# Shaping a nanobody against a PIN domain

The nanobody covers a mostly helical surface of a PIN domain-containing protein from Bacteroidota, where hydrophobic side chains lie among charged and polar ones. All structures and binding outcomes here are computed, not measured.

Target: MDRIFVDTDVIIDLLIDRKPFSDQAAIILSLSEYGNFKVYVSALTFANCYYILRKFSSHQKVISKLVQLSQIVEIMNVTKESILYSLHSSFKDFEDSIQHETAKSDTQIKLLITRNIKDYRKSNLSILSPEDYLKSL

Starting nanobody: QVQLQESGGGLVQPGGSLRLSCAASGSIFSKFLMGWYRQAPGKQRELVAAISPRGTIYYADSVKGRFTISRDNAKNTVYLQMNSLKPEDTAVYYCTATSFALLERYWGQGTQVTVSS

Predicted structure:
Amino acid sequence: MDRIFVDTDVIIDLLIDRKPFSDQAAIILSLSEYGNFKVYVSALTFANCYYILRKFSSHQKVISKLVQLSQIVEIMNVTKESILYSLHSSFKDFEDSIQHETAKSDTQIKLLITRNIKDYRKSNLSILSPEDYLKSL
Amino acid sequence: QVQLQESGGGLVQPGGSLRLSCAASGSIFSKFLMGWYRQAPGKQRELVAAISPRGTIYYADSVKGRFTISRDNAKNTVYLQMNSLKPEDTAVYYCTATSFALLERYWGQGTQVTVSS
């Protein structure tokens, strides 16, 4: 079973139904639920999703969405090493560096899914948009 | 509250065609990712085809070029046209409606498709 890392922005697109991007994210998560591959996210994704979703919904509704998400994805630790590396990295976006280092911490993760492909250009991971990943299936 | 009802299954010869329909009642159909899953005896359930509210489509490799998914939002119905059927397409086919944003997911009861001589 393949292990794919999905960045925070793709998960946010799904949870807030941001069109057209939520369409691709919904298909990807549906495929992962029944064992085609397993989706991995950073622990930081949950904190960021809560922050964003609380702007639109009650605590109870946001927690319900996050509980559902936790049943579908694998949550990866964000380590001290990932933070310290990211403080000195050439990434323009600090959060993207943290997500990249988190994905690299599992050597079975070969693919990172993001809409911000340019931010990961120097990565040795395969970097695909949600749309391009779905076309490759 | 959404209820899904599949129809159109049955027994068909190899090379034949069937058209599955899934009628949705209740909620706003147009906001849901609609999908067809299948499950053969002793096997895992697999996503066969899906169609998003804006028309993004997915097909499993095993059915590409033979199956066509479509949706009619006015009738709250999703269809699966299955052509060039093979014995390995024999399964119970399930319709689904999913919205991660609304926290809603529904399954139909399933319809049997049997491809045999």

Residues are numbered sequentially along each chain, not by an antibody scheme. Each mutant is made from the template, the best nanobody so far.

## 1. Y58L/T98V/A101S

In CDR2, Y58 rests on target I27, L31 and L137. In CDR3, T98 has no lasting contact, while A101 touches target D17 and makes a backbone hydrogen bond to K65. By the model, the mutant is far less likely to bind. It cannot be placed reliably, so contacts offer no explanation.

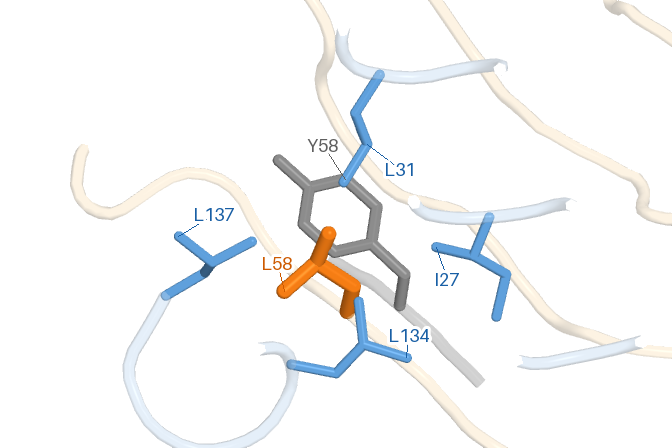
Y58L beside target I27, L31 and L137, with the old side chain gray, the new one orange and target residues blue. In every panel, a dashed line is a polar contact in that particular model; the discussion ignores those that don't recur across predictions.

## 2. L33F/L103I

L33 in CDR1 lies against target A26 and I27, and L103 in CDR3 against target S64, K65 and Q68. Predicted binding becomes much less likely. No dependable pose emerges; the larger ring or the β-branched isoleucine may fit poorly.

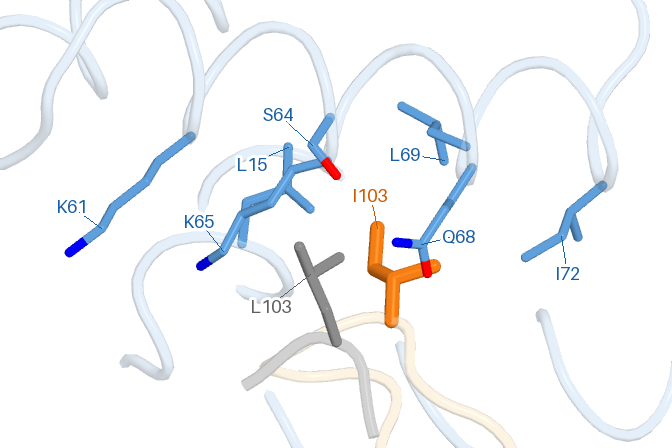
L103I near target S64, K65 and Q68.

## 3. T56E/L103M

T56 in CDR2 touches target I27, and L103 meets target S64, K65 and Q68. The model finds this mutant more likely to bind, and it becomes the template. E56 reaches target Q24 as well as I27, while M103 trades target S64 for L69. Either longer side chain may improve packing, methionine by bending toward a hydrophobic neighbor.

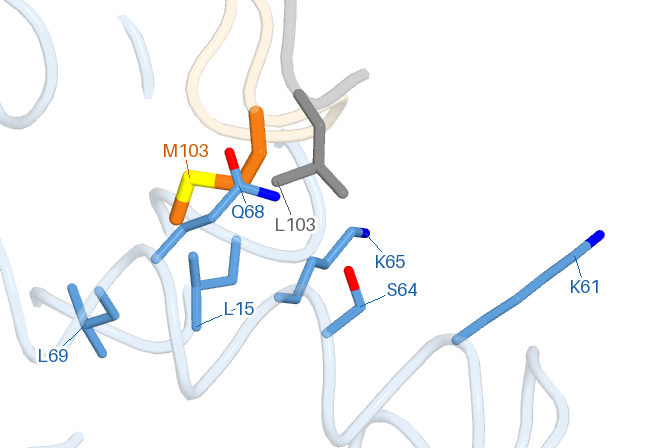
L103M near target K65, Q68 and L69.

## 4. P53Q/F100A

P53 in CDR2 grazes target D23, while F100 in CDR3 sits among target L14, A26, L29 and I72. The pair makes binding far less likely in the model. The pose is uncertain, but alanine would plausibly leave that hydrophobic patch unfilled.

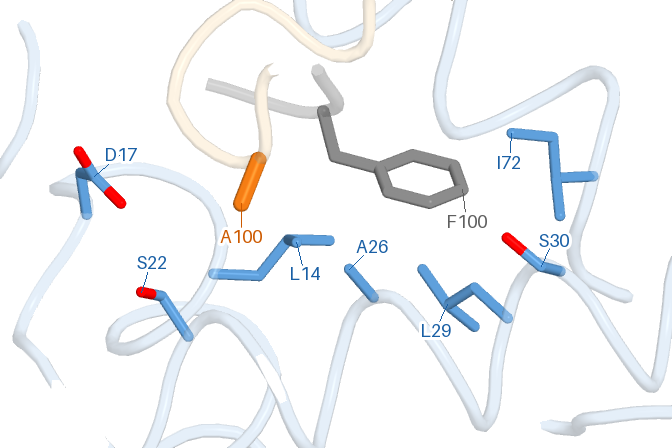
F100A among target L14, A26, L29 and I72.

## 5. Y58I/A101S

Y58 covers target I27, L31 and L137, and A101 contacts target D17 and K65. This mutant is predicted to be far less likely to bind. Both new residues keep those partners, but binder S52 loses its hydrogen bond to target D23. Binder E56, now hydrogen-bonded to target Q24, also lies near that aspartate, so charge repulsion may contribute.

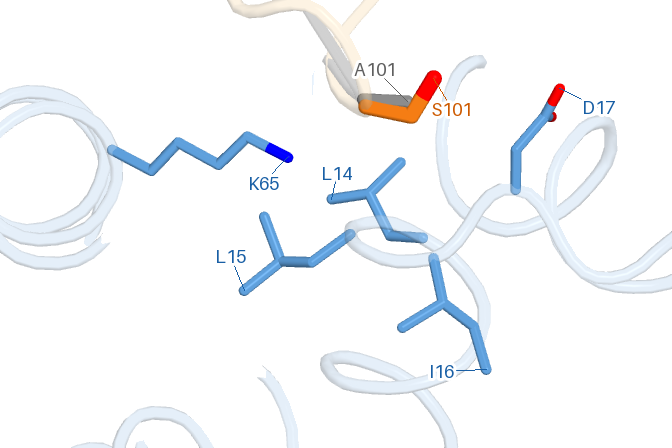
A101S beside target D17 and K65.

## 6. L33W/A101V

L33 contacts target A26 and I27, while A101 touches target D17 and bonds to K65 through the backbone. The computed chance of binding falls. The nanobody shifts, bringing W33 onto target S30 and Y34 and binder L47 off target L31. V101 only brushes the surface and lacks the hydrogen bond. Extra bulk at either site may force the move.

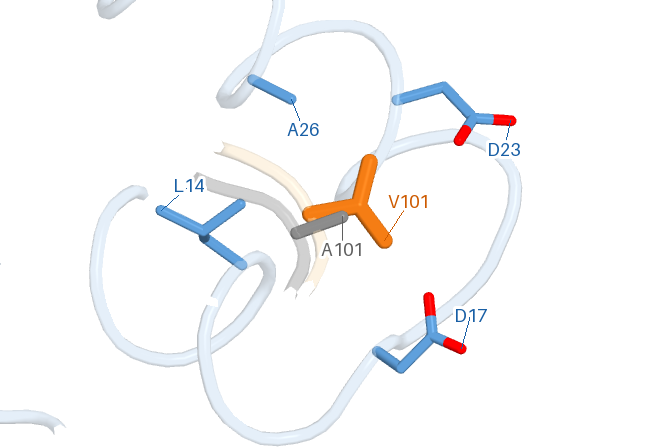
A101V near target L14, D17, D23 and A26, with the template overlaid on the mutant's pose.

## 7. S52R/R54E/F100L

In CDR2, S52 and the R54 backbone hydrogen-bond to target D23, and R54 also leans on target K19 and P20. F100 fills the hydrophobic patch. The model rates binding far less likely. It yields no trustworthy pose, although crowding at 52, an acid near target D23 and loss of the ring are all possible causes.

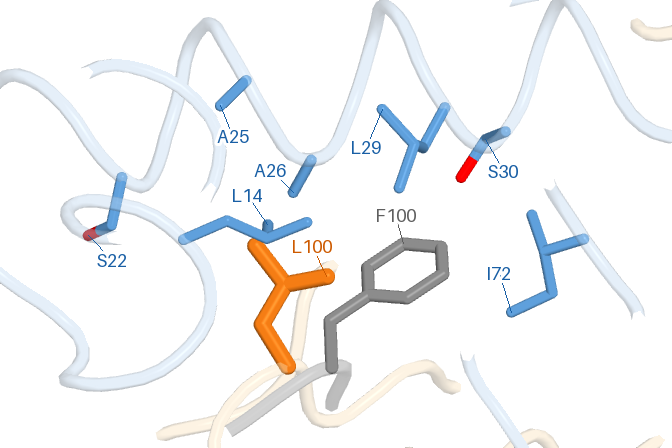
F100L near target L14, A26, L29 and I72, overlaid on the template's pose.

## 8. F100L/R105A

F100 occupies the patch around target L29, and R105 in CDR3 forms a salt bridge with target E33. With both changed, modelled binding is much less likely. The nanobody has no clear placement, perhaps because a hydrophobic anchor shrinks just as a charge pair disappears.

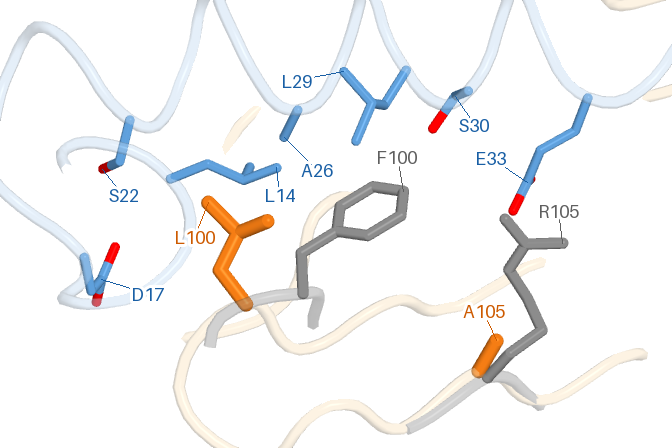
F100L/R105A near target L14, L29 and E33, overlaid on the template's pose.

## 9. S52T/Y58S

S52 hydrogen-bonds to target D23, and Y58 spans target I27, L31 and L137. The mutant is far less likely to bind, according to the model. T52 touches target D23 and I27 without that bond, S58 scarcely reaches the surface, and binder R54 loses target K19 and D23. CDR2 appears to loosen both its polar and its hydrophobic hold.

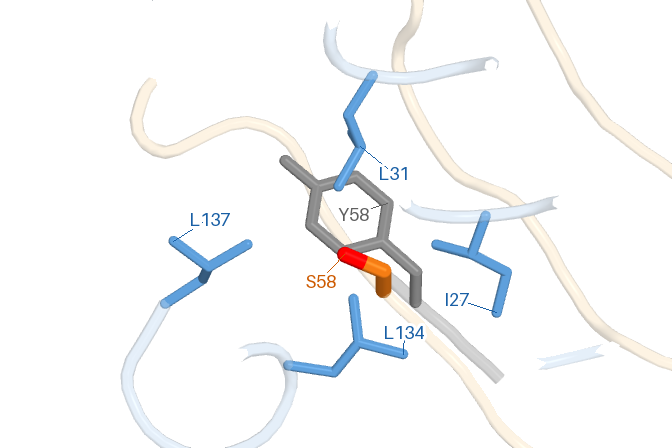
Y58S beside target I27, L31 and L137.

## 10. R54Y/E56L/F100I

R54 lies along target K19, P20 and D23, E56 meets target Q24 and I27, and F100 covers the hydrophobic patch. The predicted likelihood of binding drops sharply. No reliable pose results; isoleucine may be a poor substitute for a flat ring, though the CDR2 mutations could also matter.

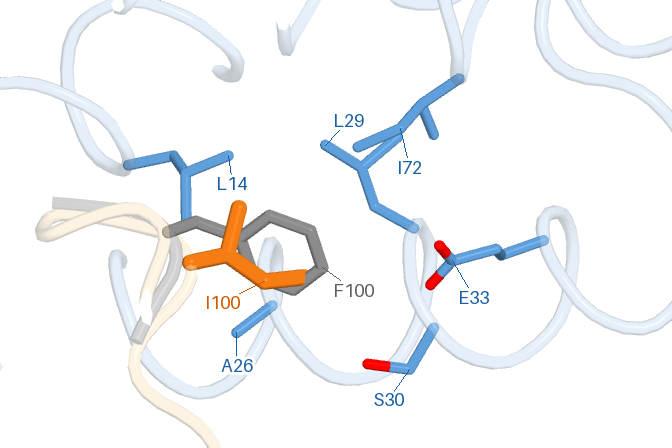
F100I among target L14, A26, L29 and I72.

## 11. R54Q/R105L

R54 contacts target K19, P20 and D23, and R105 pairs with target E33. Replacing both arginines leaves the nanobody far less likely to bind in the model. Its position is unresolved, but leucine cannot form the salt bridge, which may explain part of the loss.

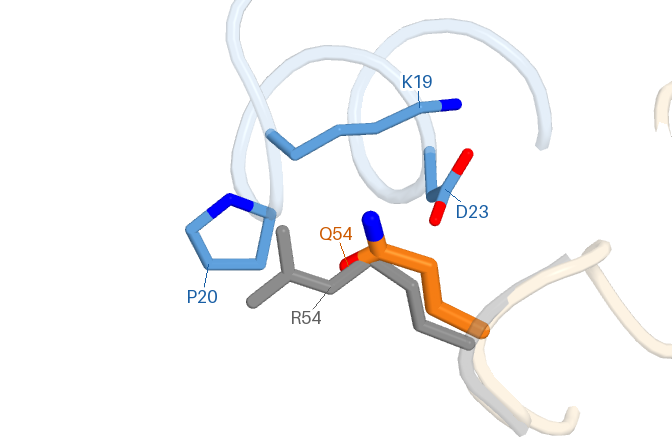
R54Q beside target K19, P20 and D23.

## 12. F29S/R54S

F29 in CDR1 has no stable target contact, while R54 lies over target K19, P20 and D23. Binding is predicted to be more likely, and both mutations enter the template. S54 keeps the backbone bond to target D23 and adds another hydrogen bond to it, suggesting that a short hydroxyl side chain suits this carboxylate. Binder E56 gains a hydrogen bond to target Q24, and framework Q44 meets target Y34. S29 makes no steady contact, though an indirect effect remains possible.

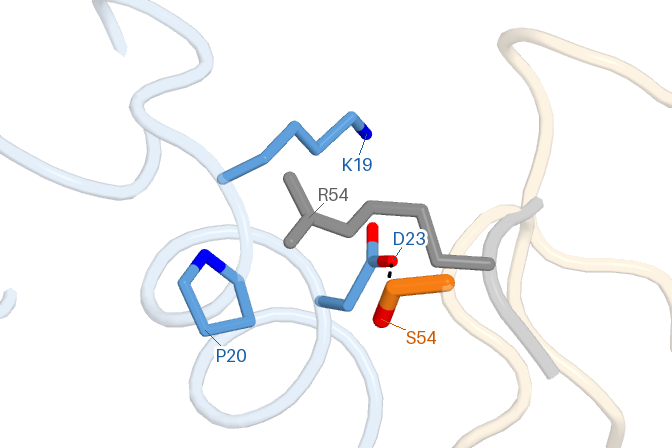
R54S beside target K19, P20 and D23.

## 13. E56D/Y58F/R105N

E56 hydrogen-bonds to target Q24, Y58 rests on target I27, L31 and L137, and R105 pairs with target E33. The model judges this mutant less likely to bind. F58 keeps the tyrosine's partners, but D56 loses target Q24 and sits near the like-charged D23, while N105 makes no lasting contact. The lost polar interactions seem the likelier cause.

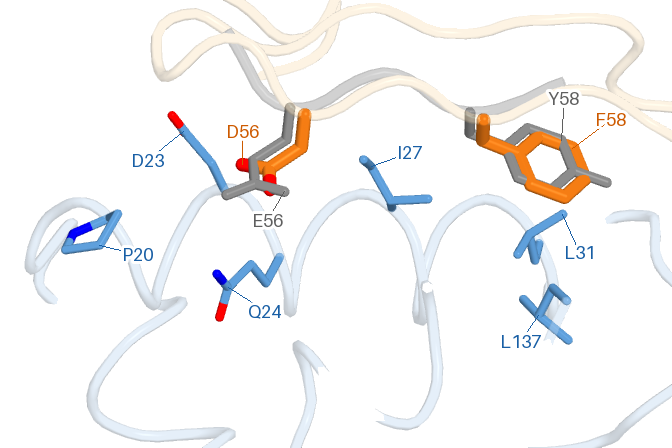
E56D/Y58F near target D23, Q24, I27 and L31.

## 14. T98R/S99F/L102E

T98, S99 and L102, all in CDR3, lack steady contact with the target. The mutant is more likely to bind by the model and becomes the template. R98 forms a salt bridge with target E33, E102 forms one with target K65, and F99 rests against target D17 in place of binder A101. Binder Q44 leaves target Y34. Complementary charges probably help, although no single mutation can be credited.

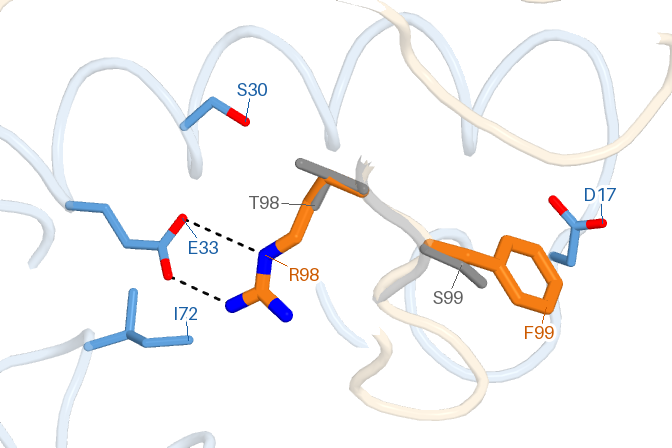
T98R/S99F near target D17, S30 and E33.

## 15. L33W/S52K/F100K

L33 touches target A26 and I27, S52 bonds to target D23, and F100 contacts target L14, A26, L29, E33 and I72. Computed binding becomes far less likely, and the template stands. No convincing pose is found. Burying lysine in the hydrophobic patch is probably costly, and the other two mutations may add crowding.

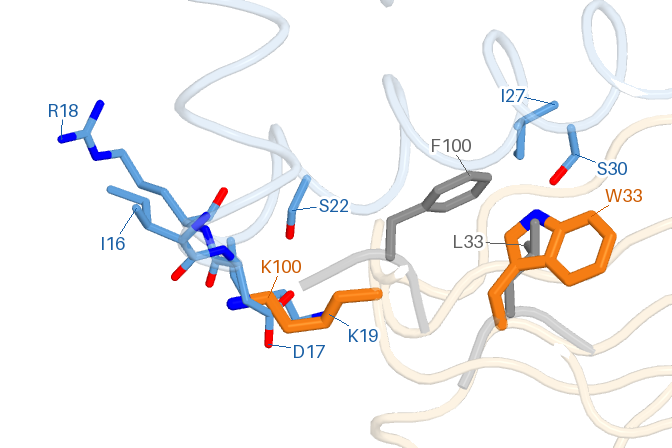
L33W/F100K near target D17, S22, I27 and S30, overlaid on the template's pose.

## The resulting nanobody

Mutant 14 is the best design, carrying F29S/R54S/T56E/T98R/S99F/L102E/L103M. It has a confidently predicted interface and, by the model, is far more likely to bind than the starting nanobody.

Final sequence: QVQLQESGGGLVQPGGSLRLSCAASGSISSKFLMGWYRQAPGKQRELVAAISPSGEIYYADSVKGRFTISRDNAKNTVYLQMNSLKPEDTAVYYCTARFFAEMERYWGQGTQVTVSS

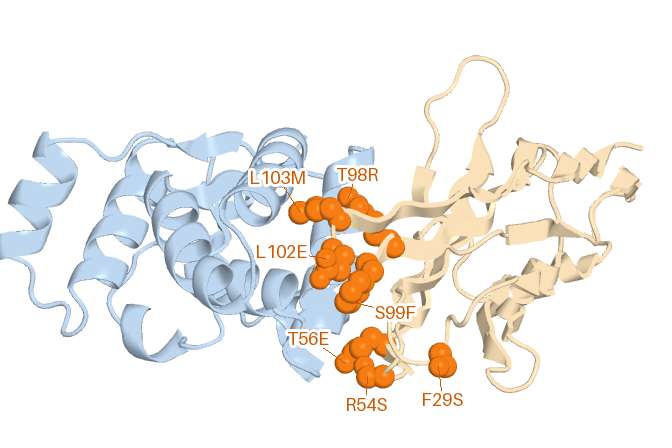
The whole final complex, with the target pale blue, the nanobody pale orange and the mutated side chains as orange spheres.

## What this target wants

The predictions favor a hydrophobic center: binder F100 on target L14, A26, L29 and I72, binder L33 on target A26 and I27, and an aromatic residue at 58 over target I27, L31 and L137. Flexible M103 reaches target L69, while framework Y37, R45 and W107 surround target Y34.

Around this center they favor matched polar groups. Binder serines 52 and 54 bond to target D23, E56 to target Q24, and the backbone at small A101 to target K65. Binder arginines 98 and 105 pair with target E33, and E102 with target K65.

Because every mutant combines mutations, the cautions are inferences. The predictions argue against replacing F100 or R105, enlarging binder residues 33, 52 or 101, removing the ring at 58, or bringing an acid close to target D23.